# Mutational analysis of a nanobody designed against a DUF370 protein

Target, a bacterial DUF370 domain-containing protein: MYLHLGQDTVVRTGDVVGIFDLENSSVSKITKEFLAKSEKGGRVVNVSYELPKSFVICVEGQKSTVYITQISSTTLKKRAGFIDGISNV

Starting nanobody: QVQLVESGGGLVQAGGSLRLSCAASGFDVRNAIFAWFRRAPGKEREFVAAIVWIVGLTFYTDSVKGRFTISRDHAKNTVSLQMNSLRPEDTAVYYCAAARQGQGYRDDDDYDYWGQGTRVTVSA

Structure prediction before any mutation:
């Protein structure tokens, strides 16, 4: 089970911790600091350099990765749960 | 088998502080999102704060920003809510919630497991 994040980037749906909106976040200071700290730590993948709409936190083993994508959180949640909405198991 | 146990509730004067704790057992917390919700008398349960366990990213509802701090303790598998500058409108039953893997954090439907709640009363 894979979730396409745009460009050539796919992740395992089972590794997804959460999908978070960047368009409407009211806590942008805390989120900005988190994203900046994550980038300084080498844990950020910029899927594209267009205006970001969401970020996805994935964990594989002990490693966390933050994917910044131009695809909205709503679209990604649909893909993760609704690509085959009735077959999302 | 999965258990979330809240503690730390009580009676406190306005302007005071209180620290809630939530002990988690029976599941792997690595991918979890934890949250505190509250239900005031006569109202629906509302989101207060969340933390993404593995990375420590936090979220807060606007009315508690700058006053409440959610944190986690890896050694004890506990999530805490430090509540400062308490107001009478913070009076509620506070619930700990967890999702082993979530798509979001703000809605009740994002969470799989719930504690029984701990009462916080803030007197004028």
């Amino acid at each position: 089970m894979y979730l396409h994040l745009g460009q050539d980037t796919v992740v395992r749906t089972g590794d997804v911790v959460g999908i978070f909106d960047l368009e409407n976040s009211s806590v942008s200071k805390i989120t900005k600091e988190f994203l900046a700290k994550s980038e300084k730590g080498g844990r950020v993948v910029n899927v594209s350099y267009e205006l970001p709409k969401s970020f996805v936190i994935c964990v594989e083993g002990q490693k966390s990765t933050v994917y910044i994508t131009q695809i909205s959180s709503t679209t990604l949640k649909k893909r993760a749960g609704f690509i085959d909405g009735i077959s999302n198991v | 088998q999965v258990q979330l146990v809240e503690s730390g509730g009580g009676l406190v004067q306005a302007g005071g502080s209180l620290r809630l704790s939530c002990a988690a057992s029976g599941f792997d917390v690595r991918n979890a999102i934890f949250a505190w919700f509250r239900r005031a008398p006569g109202k629906e349960r509302e989101f207060v704060a969340a933390i993404v366990w593995i990375v420590g990213l936090t979220f807060y509802t606007d009315s508690v920003k700058g006053r409440f701090t959610i944190s986690r303790d890896h050694a004890k598998n506990t999530v805490s809510l430090q509540m400062n500058s308490l107001r009478p409108e913070d009076t509620a039953v506070y619930y700990c919630a967890a999702a082993r893997q979530g798509q979001g954090y703000r809605d009740d439907d994002d969470y799989d497991y719930w504690g029984q709640g701990t009462r916080v009363t803030v007197s004028a």

The modelled site was largely hydrophobic. Binder I33, V52, F59 and Y105 gathered around target F20, while CDR2 residues I54, V55 and L57 covered target F34, F55, I57 and V59. Binder N31 rested on target V17, and framework Y60 on target I30. In CDR3, residues 101 to 103 hydrogen-bonded to the target backbone.

All structures, and all judgements of whether binding rose, fell or held, were computed rather than measured. Numbering is sequential along each chain and follows no antibody scheme.

## Step 1. G102M

Methionine replaced G102 in CDR3, whose backbone hydrogen-bonded to that of target V17. Once G102M was introduced, the nanobody became a weaker predicted binder, and the starting design was kept.

M102 retained the bond and lay against target G18 and F20. However, binder I33 and Y105 left target F20, and binder Q103 lost its backbone bond to target I19. The added side chain probably displaced better contacts than it made.

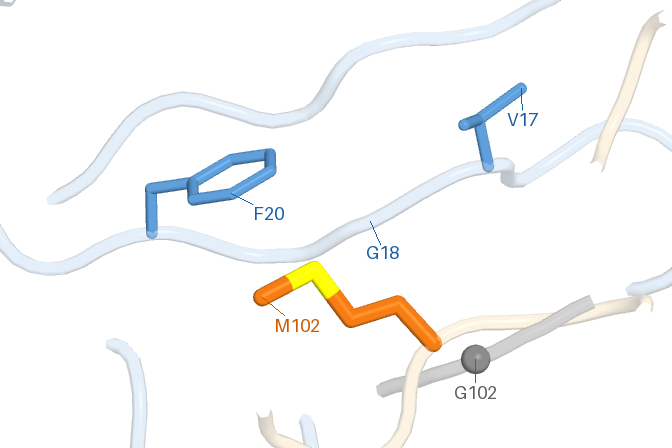
G102M beside target V17, G18 and F20, with the old side chain gray, the new one orange and target residues blue. Only one of the repeated predictions is pictured each time, with dashes for its possible hydrogen bonds; the text goes by what most predictions agree on, which may be fewer bonds.

## Step 2. N31R

N31 in CDR1, which rested on target V17, became arginine. With N31R included, the nanobody was predicted to outbind the starting design, and the mutation was carried forward.

R31 hydrogen-bonded to the backbone of target G14 and V59, leaned on that valine and formed a salt bridge with target D15. Arginine's reach and hydrogen-bond donors apparently outweighed the loss of a bond between binder Q101 and target T13.

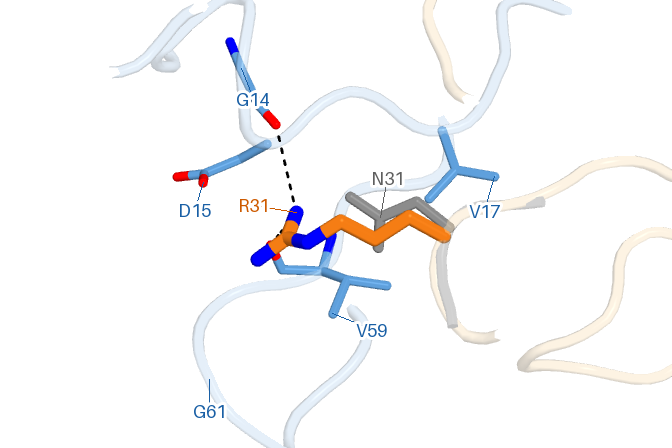
N31R with target G14, D15, V17, V59 and G61.

## Step 3. R31E and R100K

Glutamate replaced R31, the partner of target G14, D15 and V59, and lysine replaced R100, a CDR3 residue without a stable target contact. Incorporating both reduced predicted affinity, so neither was kept.

E31 only grazed target V17, and K100 remained unengaged. Placing an acid near target D15 while removing arginine's bonds was the likelier cause, although the mutations were not separated.

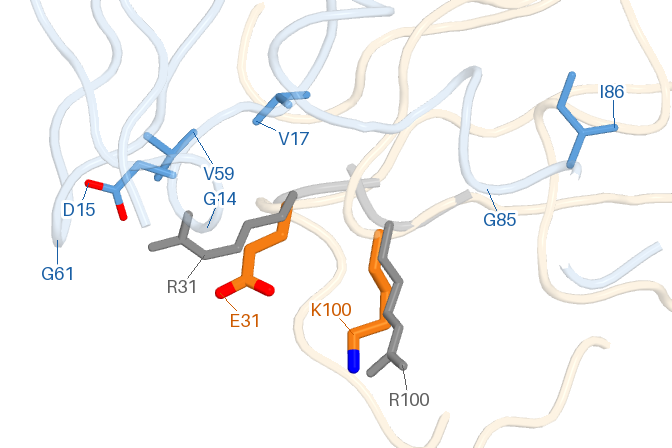
R31E and R100K with target residues including G14, D15, V17 and V59.

## Step 4. R30L, I33P and F59W

This step changed R30 in CDR1, which brushed target G61 and Q62, along with I33 in CDR1 and F59 in CDR2, both seated against target F20. The computed verdict was strongly detrimental, and the variant was dropped.

The complex could not be modelled reliably, leaving no contacts to interpret. Proline may have distorted the backbone, or tryptophan may have crowded target F20.

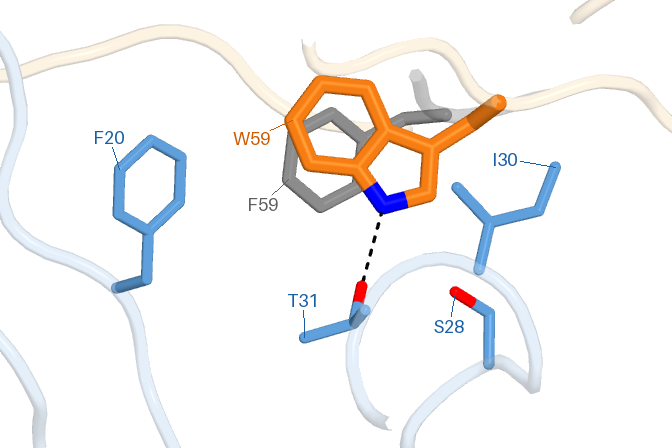
F59W with target F20, S28, I30 and T31.

## Step 5. I33F, G102A and Y105R

Binder I33 and CDR3 residue Y105 both touched target F20, and G102 by now shared a backbone hydrogen bond with target V16. With all three mutated, the nanobody was expected to bind far more loosely than the best design so far, and it was set aside.

F33 made no lasting contact, A102 bonded to the backbone of target V17, and R105 sat near the similarly charged target K77. Lost packing around target F20 and charge repulsion could both have contributed.

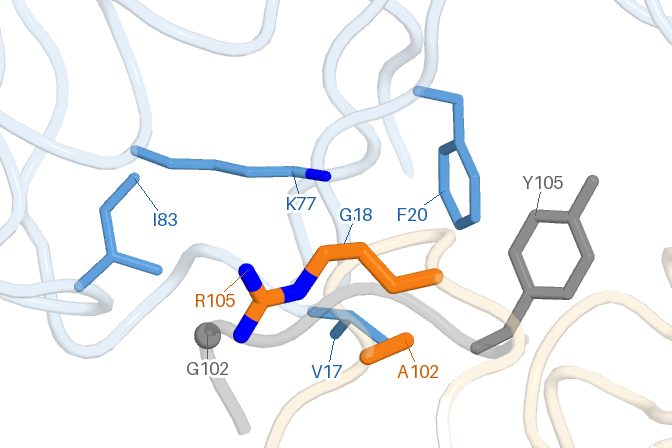
G102A and Y105R near target V17, F20 and K77, with the old binder laid onto the new pose.

## Step 6. R31N, I33T and V55I

R31, bonded to target G14, D15 and V59, reverted to asparagine. I33, on target F20, became threonine, and V55, on target F34 and I57, became isoleucine. Prediction placed this variant far below the best design so far, which was retained.

No dependable binding geometry emerged. Removing the arginine undid an earlier gain, and polar threonine probably suited an aromatic neighbour poorly, but each mutation's share remained unknown.

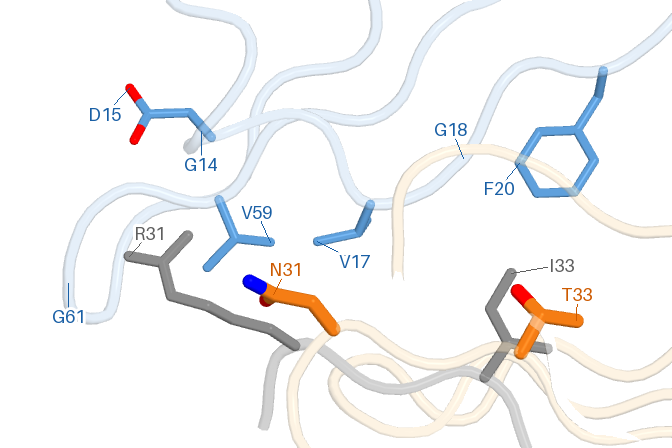
R31N and I33T with target residues including G14, D15, F20 and V59.

## Step 7. D107L

D107 in CDR3 had no persistent partner on the target. Once leucine was introduced there, predicted binding became neither tighter nor weaker, and the mutation was not adopted at this step.

L107 was equally uninvolved, suggesting that the interface was insensitive to this charge.

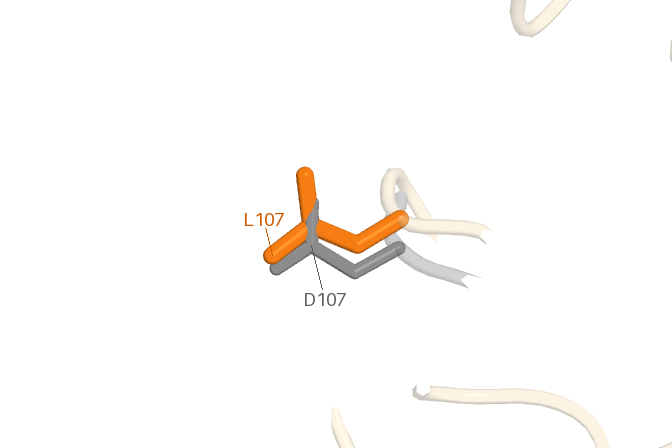
D107L, with no target residue close enough to be drawn.

## Step 8. R30N, A99G and Q103T

Binder R30 skimmed target G61 and Q62. In CDR3, A99 had no regular contact, and Q103 now only grazed target V17, G18 and I19. With R30N, A99G and Q103T included, the nanobody was predicted to outperform the best design so far, and all three were carried forward.

T103 restored the backbone hydrogen bond to target I19 and nestled against target F82. N30 stayed peripheral, G99 stayed unengaged, and binder R31 lost its bond to target V59. Threonine favors extended backbones and may have helped the loop pair with the target strand, though its effect was not isolated.

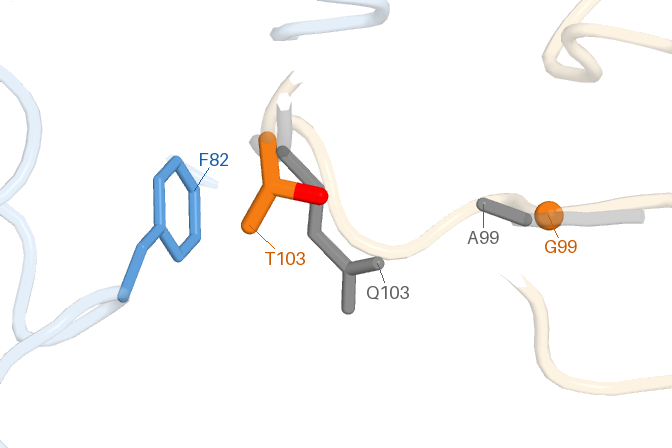
Q103T and A99G with target F82.

## Step 9. L57F

Phenylalanine replaced L57 in CDR2, which lay against target F34 and F55. Incorporating L57F sharply reduced predicted affinity, and leucine was kept.

The ring reached target T31, F34, L35, F55, I57 and V66, but the binder shifted. Despite some new contacts elsewhere, binder V55 left target F34, binder Y60 left target I30, and binder T103 lost its bond to target I19. The larger residue seemed to fit only by unseating other parts of the interface.

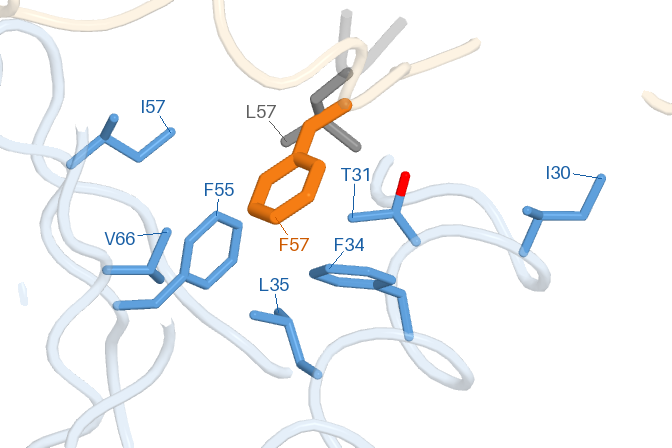
L57F among target I30, T31, F34, L35, F55, I57 and V66.

## Step 10. L57I

The same leucine, on target F34 and F55, was exchanged for its isomer isoleucine. The computation judged this highly detrimental, and it was discarded.

The new side chain kept both partners and added target T31, yet the backbone bond from binder T103 to target I19 disappeared again. Branching nearer the backbone may have altered the binder's seating enough to affect CDR3.

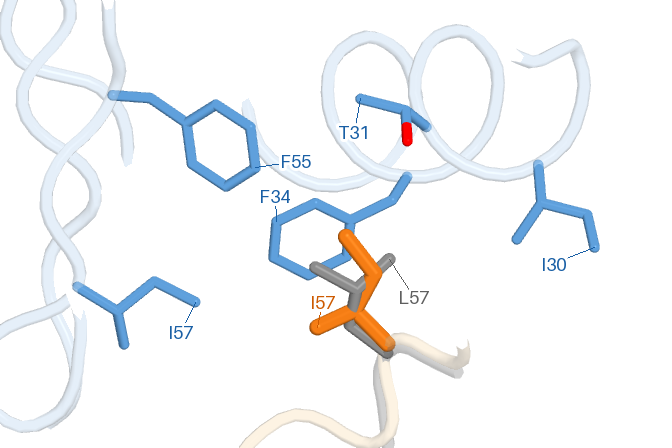
L57I with target I30, T31, F34, F55 and I57.

## Step 11. I33T, T103S and D108E

Binder I33 touched target F20, T103 engaged target I19 and F82, and D108 in CDR3 had no consistent partner. The triple mutant was expected to be a much looser binder than the best design so far and was not retained.

T33 merely brushed target V17, and E108 remained free. S103 stayed against target F82 but traded the bond to target I19 for one to target K77, while binder R31 regained its bond to target V59. Poorer cover of target F20 and lost strand pairing were both plausible causes.

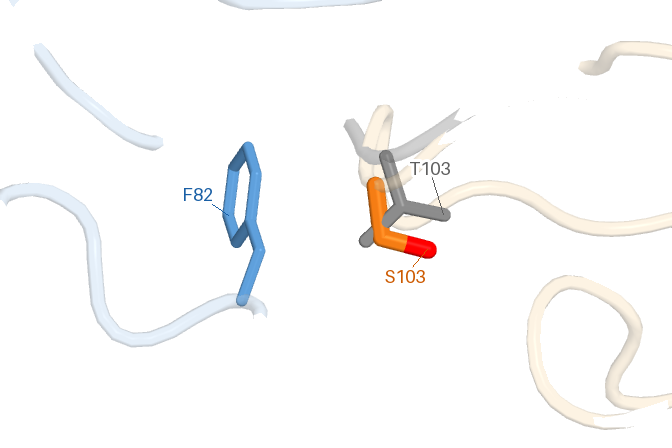
T103S with target F82.

## Step 12. R100V and D107L

R100 and D107, charged CDR3 residues that lacked stable target contacts, both became hydrophobic. Prediction placed the variant above the best design so far, and both mutations were carried forward.

Neither new side chain engaged the target, although binder R31 gained a bond to the backbone of target V16. The contacts explained little, and an indirect effect on loop shape was possible. The neutral result for D107L in step 7 pointed toward R100V or the combination, but came from a different background.

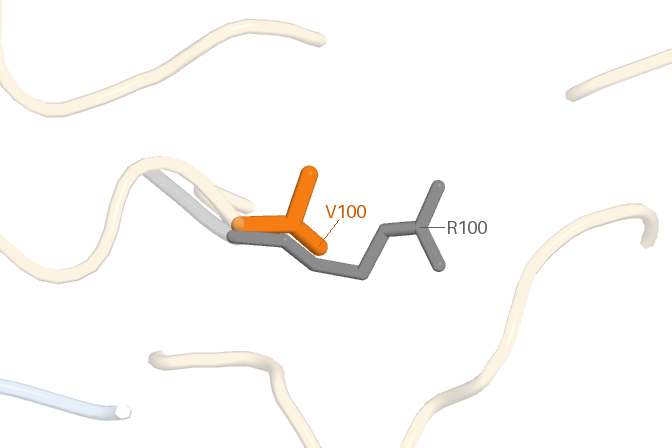
R100V, with no target residue near enough to be drawn.

## Step 13. R31P

Proline replaced R31, which hydrogen-bonded to the backbone of target G14 and V16. Once R31P was introduced, the nanobody became a far weaker predicted binder, so arginine stayed.

The variant could not be placed on the target with confidence. Proline cannot donate those hydrogen bonds and may also have strained CDR1.

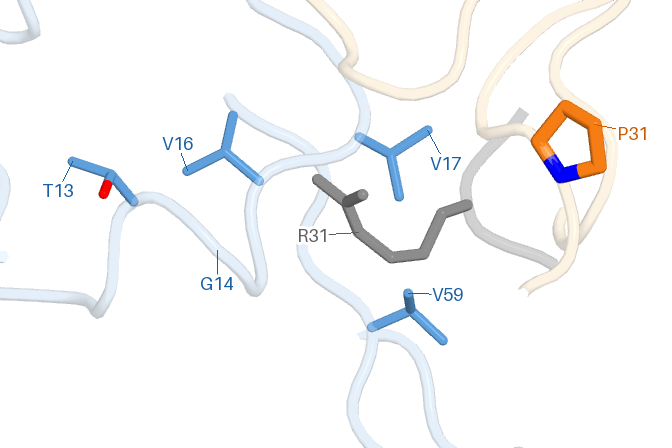
R31P near target T13, G14, V16, V17 and V59, with the variant laid onto the earlier design's pose.

## Step 14. F59W and T103N

Binder F59 rested on target F20, while T103 bonded to target I19 and touched target F82. With F59W and T103N included, the nanobody was predicted to fall far short of the best design so far, and both were dropped.

W59 still met target F20, but N103 only skimmed target V17, G18 and F82. Binder R31 also lost its bond to target V16, and binder I54 parted from target S64. The contacts implicated position 103, without excluding a cost from tryptophan's bulk.

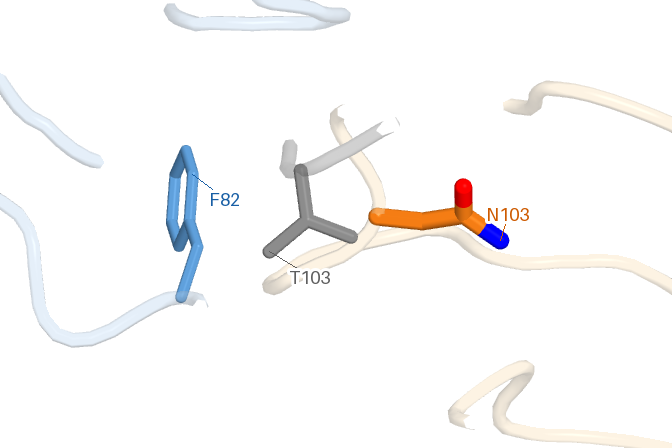
T103N with target F82.

## Step 15. I33Y, T58I and G102F

Binder I33 sat on target F20, T58 in CDR2 grazed target I30, and G102 lightly touched target V16 to I19 and F82. Incorporating the three mutations greatly reduced predicted affinity, and none was kept.

F102 spread over target V17 to F20, I58 settled on target I30, and binder L57 reached target F20. However, Y33 left that ring, and the binder lost its bonds to target V16 and I19 and its contact with target S64. As in step 1, bulk at position 102 may have displaced existing interactions.

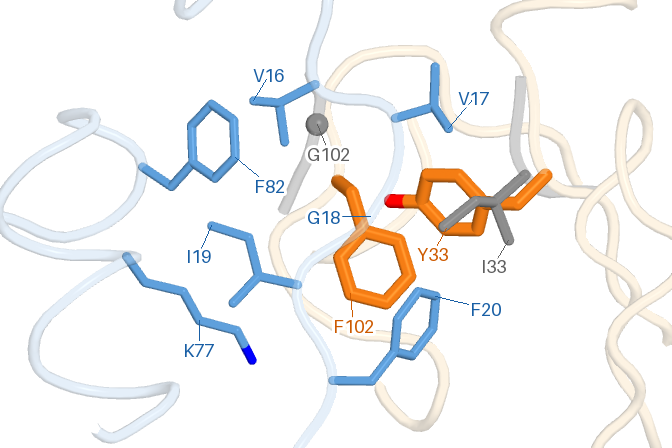
G102F and I33Y with target V16 to F20, K77 and F82.

## Step 16. L57V

L57, against target F34 and F55, was shortened to valine. The computed verdict was strongly unfavorable, and leucine remained.

Valine touched target F34 but no longer reached target F55, and the bonds from binder R31 to target V16 and binder T103 to target I19 were lost. All three replacements at position 57 broke the latter bond, suggesting that leucine's particular shape positioned the binder for CDR3 pairing.

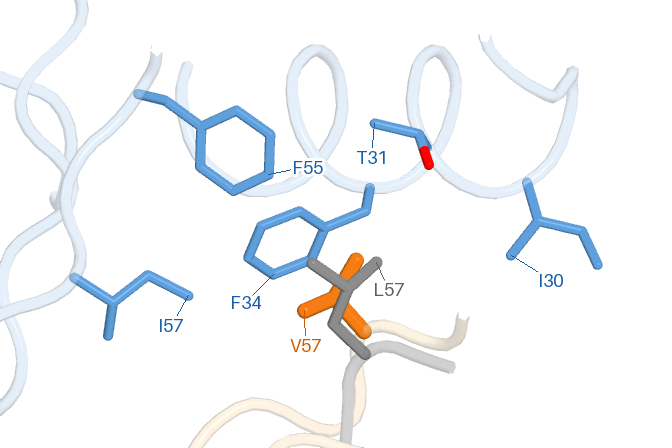
L57V with target I30, T31, F34, F55 and I57.

## Final design

The best design overall came from step 12 and carried R30N, N31R, A99G, R100V, Q103T and D107L. It was predicted to bind far better than the starting nanobody, and its interface was modelled with confidence.

Final sequence: QVQLVESGGGLVQAGGSLRLSCAASGFDVNRAIFAWFRRAPGKEREFVAAIVWIVGLTFYTDSVKGRFTISRDHAKNTVSLQMNSLRPEDTAVYYCAAGVQGTGYRLDDDYDYWGQGTRVTVSA

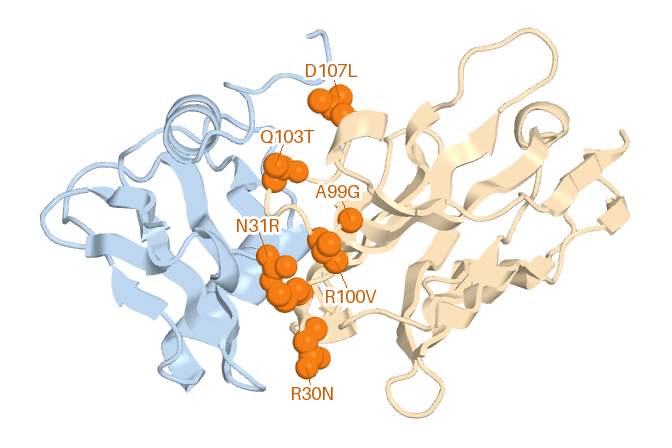
The final complex, with the target pale blue, the binder pale orange and side chains that differ from the start as orange spheres.

## What the target wants from a binder

The predictions favored a closely fitted hydrophobic core. Binder I33, V52, F59 and Y105 surrounded target F20, while I54, V55, L57 and Y60 covered the patch formed by target I30, F34, F55, I57 and V59. Leucine was preferred at position 57 over larger, smaller and isomeric alternatives. Every variant that changed I33 fared much worse, although each carried other mutations too.

Around this core, the predictions favored hydrogen bonds to the target backbone. Arginine at binder position 31 reached target G14 and V16. Threonine at 103 paired through its backbone with target I19 and touched target F82, with glycine at 102 apparently leaving room for that approach.

The changes to avoid, by these predictions, were replacing binder R31 or L57 and adding bulk at 102, and probably also replacing I33 or T103 or putting positive charge near target K77. Extra local packing was no advantage when it cost the cover of target F20 or the backbone bond to target I19.